# Reading the interface between a minibinder and a TerB family protein

The target is a TerB family tellurite resistance protein from Cohaesibacter: MGLFSALDRSNINIDFRDDMHAKATLITAMSALDGEISKDEIDIAPIVKALCVGLDNTDQAKDHFKSLRETYSTPEIIAAAFSYIEPEAHRTVFFAACMVTMADGFVDFDEQEALFDMATLSPALSDDIASQIVGVAGMLIKEKKHQQQKQA

The starting design is a 71-residue minibinder: MTFEEEVEKFQANLSDDDREVLAMFAKADKSDLSSLDEVLEAVKSKPLSDYFRASILFSIRKHEREILRRQ

In silico complex, binder last:
């Protein structure tokens, strides 16, 4: 399985305008992975804005993703976007991907596979660092839900 | 609050059981399913914090996936 994914990525020709555009496309693709129904409650715009300083409109990323889906699978789009993004941003992008996928407490198989692929592809995401990011994301989601219950 | 501050908070909140399992994982042979299974049994048997459990299971499952894909 990993071998065919690597070969597929070597044949992918996707243009990104810059790192910000690639980040927004990746997060859009993560939220669209099989979990559109399970992700109805999650607004990705704040996460995209936190990663992509100066990108005020996520509609461009959604339009780009829809266009790419005419040719590429969602996992292929994620891999291409992640590979385009500078390694210095891989930890922040992985963190945002964890927040998007873990927010409802369930990570489906396709989402888990995408997270594993990011952690495997990036030297910035050693086991220790990737697992700490997962732990931090889980902790923050739990704290946010607790605060919402107190204010409700 | 910064990401670095959140990492420090996560690490400071680890229990003695969490740290014991983390040490077991650090010593485990990550290319050997049997070694990973020993850590996984400890994860199942100990009262770990919820988010440390998520963290260590991510690492264990990732390594198991890599081993199985190469067989």

The site is a mostly helical face of the target. The binder's helix 1 lies against target Phe95 and the stretch from Gln132 to Leu140. Its helix 4 runs from target Lys142, across hydrophobic Val134 and Phe116, to acidic Glu113, Asp117 and Asp127.

All structures and binding outcomes here are predictions, with no experimental measurements behind them. Each trial changes binder residues in the current lead, initially the starting design, and is judged against it.

## Along helix 4

Trial 1 combines Tyr51His and Arg65Ile. Tyr51 rests on target Met139, while Arg65 lies against target Phe116 and forms salt bridges with Glu113 and Asp117. Computed binding goes down sharply, and the variant cannot be placed reliably. Isoleucine cannot pair with acids and histidine offers less hydrophobic surface, so either change could be responsible.

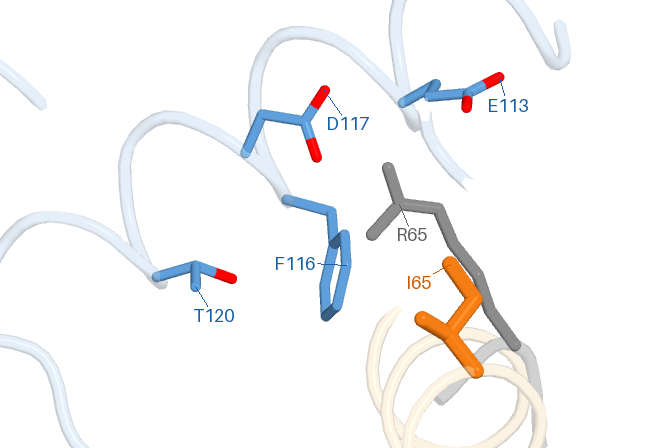
Arg65Ile beside target Glu113, Phe116, Asp117 and Thr120, with the old side chain gray, the new one orange and target residues blue. In every panel, a dashed line is a polar contact in that particular model; a bond that most other predictions lack is treated as absent in the text.

Trial 2 makes Asp18Glu, Tyr51Phe and Arg61Tyr. Asp18, in helix 2, has no lasting target contact, Tyr51 meets target Met139, and Arg61 meets target Phe116. The prediction is essentially level, so the lead stays. Glu18 remains uninvolved, Phe51 covers target Gly138, Met139 and Lys142, and Tyr61 only grazes Phe116. The hydroxyl at 51 may be dispensable, although gains and losses could be cancelling.

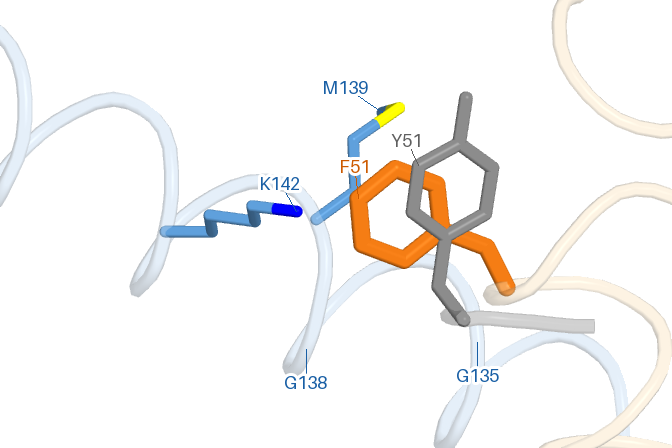
Tyr51Phe with target Gly135, Gly138, Met139 and Lys142.

Trial 3 is Ser55Gln. The serine sits against target Ser131 and hydrogen-bonds to its backbone. The variant underperforms in silico, with no dependable binding arrangement. Glutamine is probably too long to make that bond where the helices approach so closely.

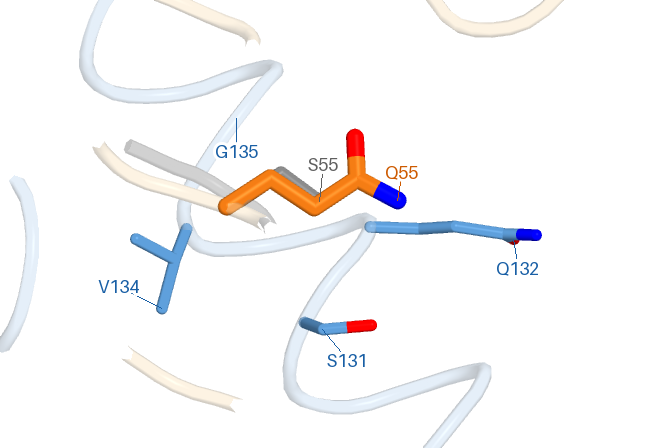
Ser55Gln with target Ser131, Gln132, Val134 and Gly135.

Trial 4, Ala54Phe, enlarges a residue that just brushes target Val134. It comes out behind in the prediction, and its position on the target is uncertain. A rigid ring may be hard to accommodate in this design, but there are no trustworthy contacts to show why.

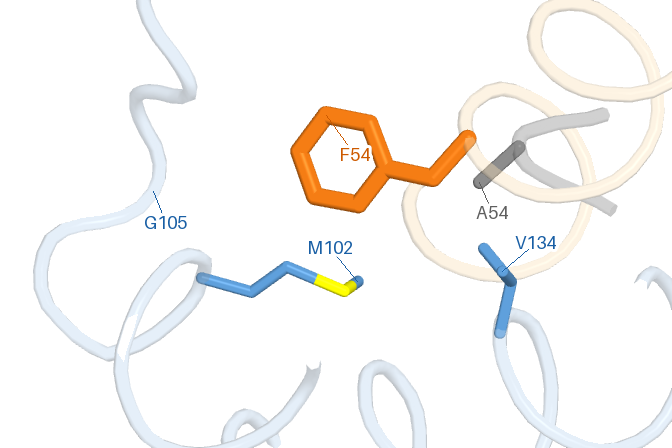
Ala54Phe with target Met102, Gly105 and Val134.

## Helix 1 and the neighboring part of helix 4

Trial 5 is Glu6Leu, in helix 1. The glutamate touches target Leu140 and lies near the like-charged target Glu143. Computed binding goes up, and this becomes the current lead. Leu6 nestles against target Val136 and Leu140. Removing repulsion while matching a hydrophobic patch likely outweighs the contacts lost elsewhere, including binder Glu66's hydrogen bond to target Thr120.

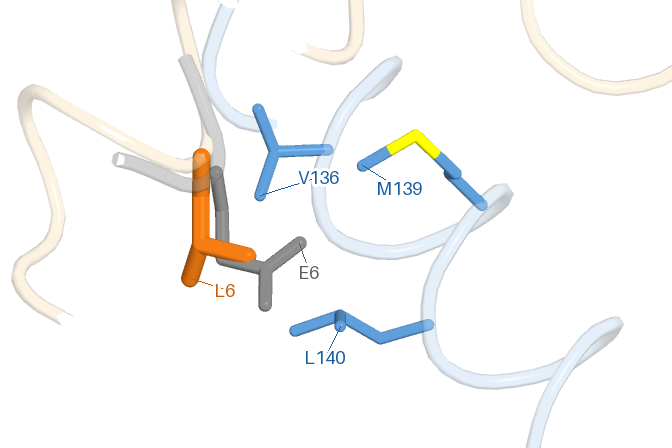
Glu6Leu with target Val136, Met139 and Leu140.

Trial 6 tries Ala54Tyr, where alanine now lightly touches target Met102 and Val134. The variant is expected to be a weaker binder and is set aside. Tyr54 hydrogen-bonds to the backbone of target Gly105 but makes no substantial hydrophobic contact. With these neighbors, the ring may not settle well enough to repay its bulk.

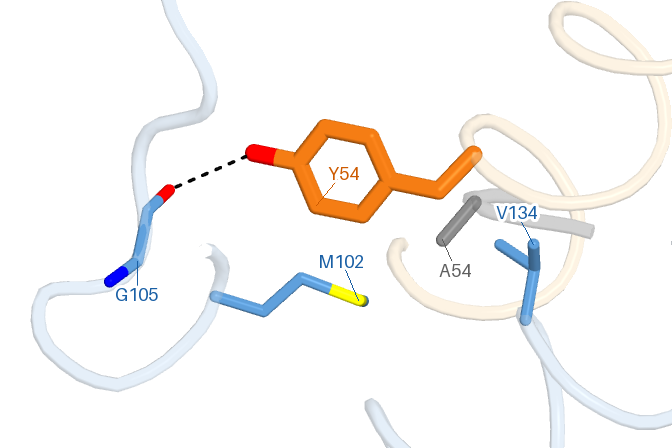
Ala54Tyr with target Met102, Gly105 and Val134.

Trial 7 pairs Val7Ile with Ser59Ala. Val7 skims target Gln132 and Val136, and Ser59, in helix 4, skims target Asp127 and Ser131. The pair outperforms the current lead by a wide margin in silico and replaces it. Both new residues still make only glancing contact, which leaves the size of the gain unexplained. Elsewhere, binder Phe10 and Gln11 engage target Gln132, and binder Phe58 reaches target Ser131. Both substitutions favor helix formation, which might help seat their neighbors.

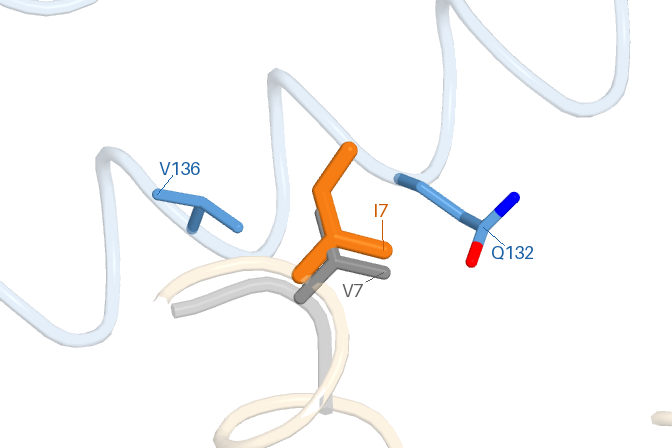
Val7Ile with target Gln132 and Val136.

Trial 8 makes Phe10Arg and Tyr51Ser. Phe10 covers target Gln132, Gly135 and Met139, and Tyr51 covers target Gly138, Met139 and Lys142. Computed binding falls. Arg10 lies along target Gly135, Val136 and Met139, while Ser51 touches Met139 and hydrogen-bonds to the Gly135 backbone. Polar side chains probably shield this hydrophobic surface less well than the rings do.

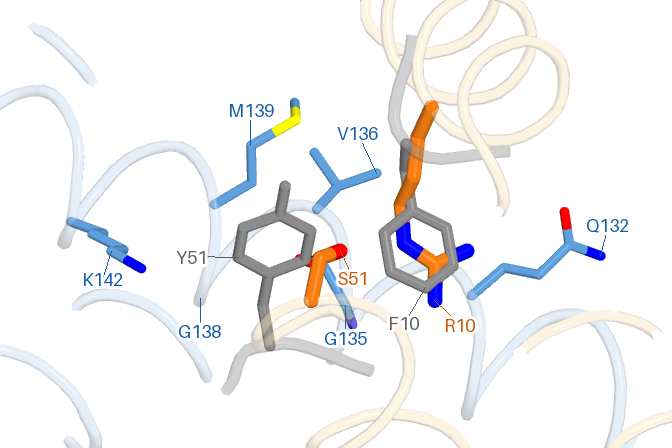
Phe10Arg and Tyr51Ser with target Gln132, Gly135, Val136, Gly138, Met139 and Lys142.

Trial 9, Leu6Phe, alters the residue against target Val136 and Leu140. In the prediction it comes out behind. Phe6 keeps those partners and adds target Ile47, so the contacts offer no explanation. Leucine's shape may simply fit better.

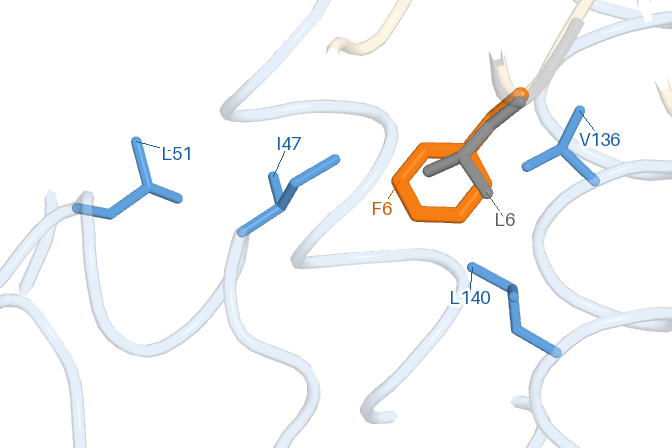
Leu6Phe with target Ile47, Leu51, Val136 and Leu140.

## Aromatic and polar contacts across both helices

Trial 10 combines Phe3Tyr and Phe58Leu. Phe3, in helix 1, meets target Phe95, while Phe58, in helix 4, sits among target Phe94, Leu115, Phe116, Ala130, Ser131 and Val134. The variant underperforms badly in silico and has no reliable placement. Leucine may underfill the pocket around 58, though that change is not tested alone.

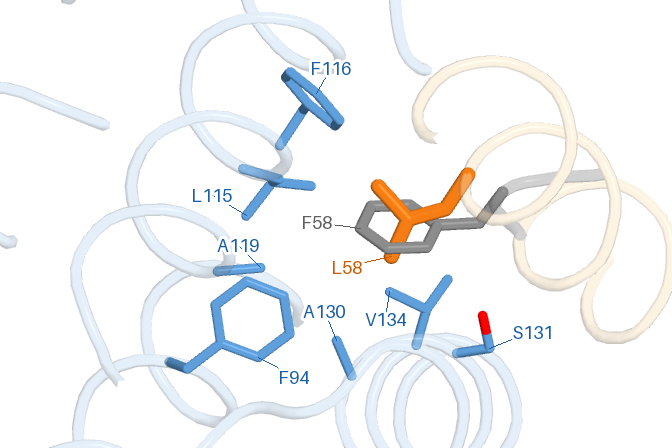
Phe58Leu with target Phe94, Leu115, Phe116, Ala119, Ala130, Ser131 and Val134.

Trial 11 makes Ile7Trp and Gln11Asn. Ile7 grazes target Gln132 and Val136, and Gln11 hydrogen-bonds to Gln132. A much weaker binder is expected. Trp7 now lies against and hydrogen-bonds to target Gln132, while Asn11 and binder Phe10 lose touch with it. The large ring may crowd its neighbors, and asparagine may be too short.

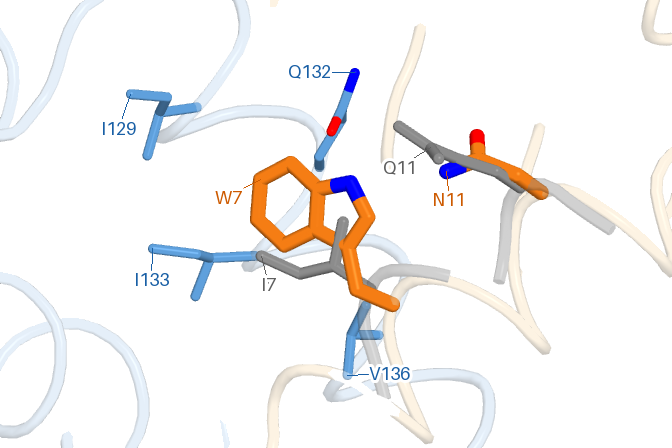
Ile7Trp and Gln11Asn with target Ile129, Gln132, Ile133 and Val136.

Trial 12 brings Lys9Tyr, Tyr51Ile and Arg69Asn. Lys9 touches target Met139 and pairs with Glu143, Tyr51 spans target Gly138, Met139 and Lys142, and Arg69 pairs with target Glu113. Computed binding drops steeply. Tyr9 keeps target Met139, Ile51 shifts toward Gly135 and Val136, and Asn69 merely brushes target Met1. The lost salt bridges may matter, as may binder Leu6 leaving target Leu140.

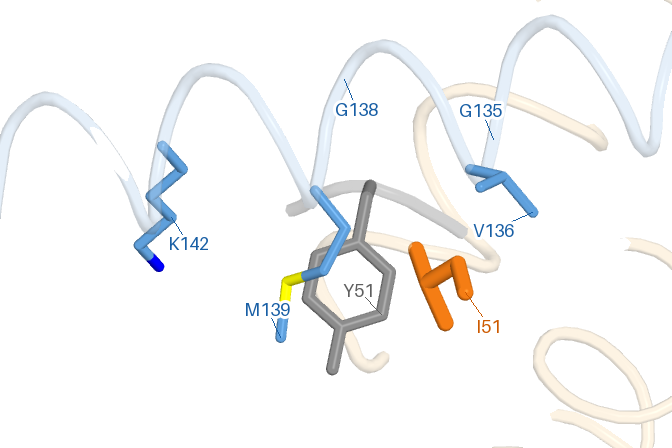
Tyr51Ile with target Gly135, Val136, Gly138, Met139 and Lys142.

Trial 13 joins Phe3Tyr with Lys62Asp. Phe3 contacts target Phe95, and Lys62 crosses target Phe116, Ala119 and Thr120 and pairs with Asp127. This variant finishes far behind in the prediction. The binder shifts, bringing Tyr3 to target Gly138 and Lys142, and Asp62 to target Lys144. Repulsion from target Asp127 plausibly disfavors the original arrangement.

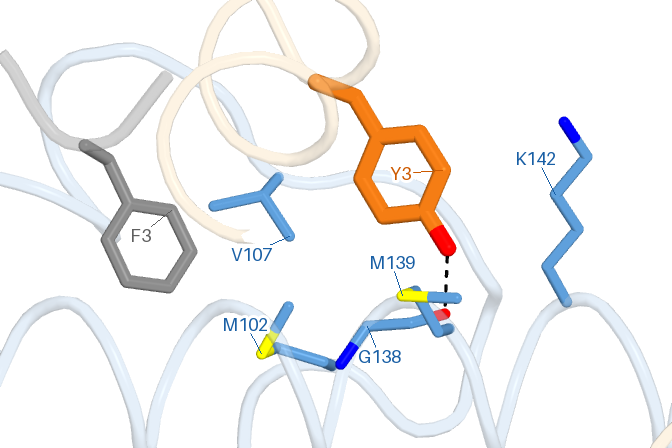
Phe3Tyr with target Met102, Val107, Gly138, Met139 and Lys142, the old binder laid onto the new pose.

Trial 14 makes Met1Phe, Gln11Asn and Arg61Glu. The binder's Met1 has no stable partner, Gln11 hydrogen-bonds to target Gln132, and Arg61 rests on target Phe116. Computed binding goes down heavily, and no convincing complex emerges. Glu61 adds negative charge near an acidic region and Asn11 may again fall short, but their effects cannot be separated.

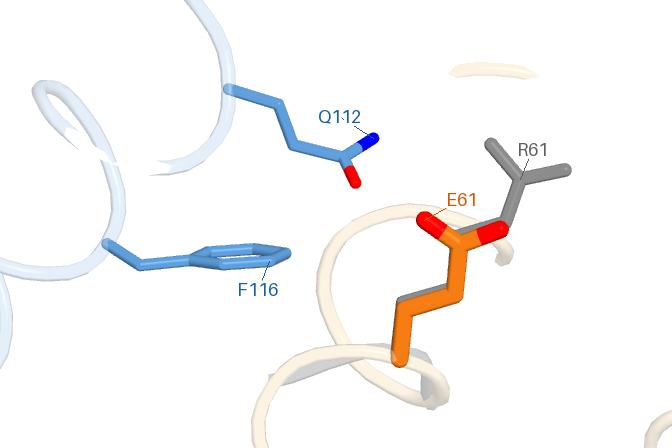
Arg61Glu with target Gln112 and Phe116, the variant laid onto the earlier design's pose.

Trial 15 combines Phe10Leu, Asp50Asn and Lys62Phe. Phe10 covers target Gln132, Gly135 and Met139, Asp50 lightly touches target Lys142, and Lys62 reaches over target Phe116 to Asp127. It is expected to be a far weaker binder, and its placement is unresolved. Removing the charges at 50 and 62, each complementary to the target, is a plausible cause.

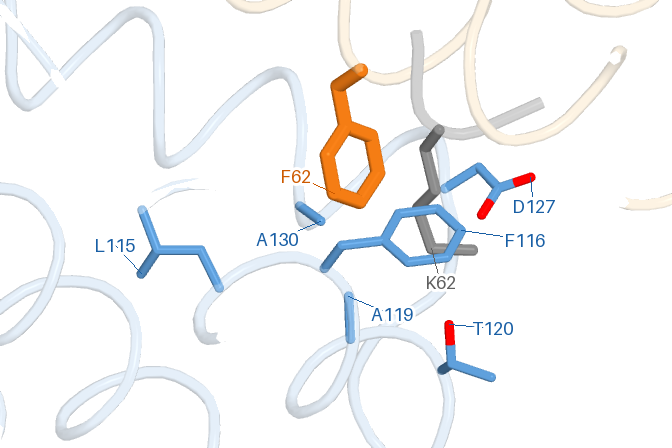
Lys62Phe with target Leu115, Phe116, Ala119, Thr120, Asp127 and Ala130.

Trial 16 makes Phe3Tyr, Phe10Met and Ala54Tyr. Phe3 meets target Phe95, Phe10 covers target Gln132, Gly135 and Met139, and Ala54 brushes target Val134. The combination comes out ahead in the prediction and becomes the current lead. Tyr3 lies among target Arg91, Thr92, Phe95 and Ile133, hydrogen-bonding to Thr92's side chain and backbone. Met10 keeps target Met139, and Tyr54 now lies against target Met102, Val134, Gly138 and Met139. Flexible methionine may leave room for the ring that fared poorly in trial 6, but no change can be credited individually.

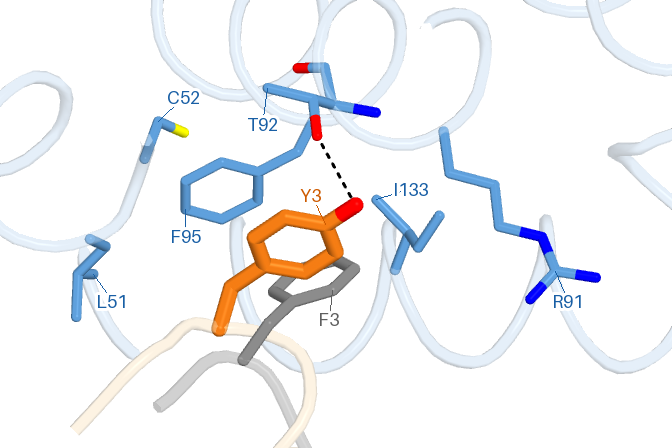
Phe3Tyr with target Leu51, Cys52, Arg91, Thr92, Phe95 and Ile133.

## The whole interface

The best design comes from trial 16 and carries Phe3Tyr, Glu6Leu, Val7Ile, Phe10Met, Ala54Tyr and Ser59Ala. It far outperforms the start in silico, with a confidently modelled interface.

Its sequence is: MTYEELIEKMQANLSDDDREVLAMFAKADKSDLSSLDEVLEAVKSKPLSDYFRYSILFAIRKHEREILRRQ

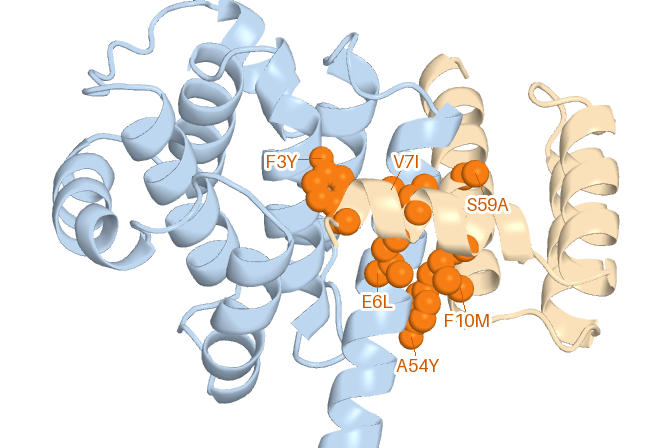
The final complex, with the target pale blue, the binder pale orange and side chains that differ from the start as orange spheres.

On binder helix 1, the predictions favor an aromatic residue at 3 against target Phe95, and medium-sized hydrophobic residues at 6, 7 and 10 along target Ile133, Val136, Met139 and Leu140. Leucine at 6 is preferred to both glutamate and phenylalanine. Gln11 is worth keeping beside target Gln132.

On helix 4, they favor a ring at 51 over target Met139, small residues at 55 and 59 near target Ser131, and Phe58 between target Phe116 and Val134. Positive Lys62, Arg65 and Arg69 suit the acidic patch of target Glu113, Asp117 and Asp127, although the evidence comes from combined changes.

The predictions argue against acids near target carboxylates, a long side chain at 55, polar residues at both 10 and 51, and a ring added alone at 54. Tyrosines at 3 and 54 are favored only in the combination that includes Met10.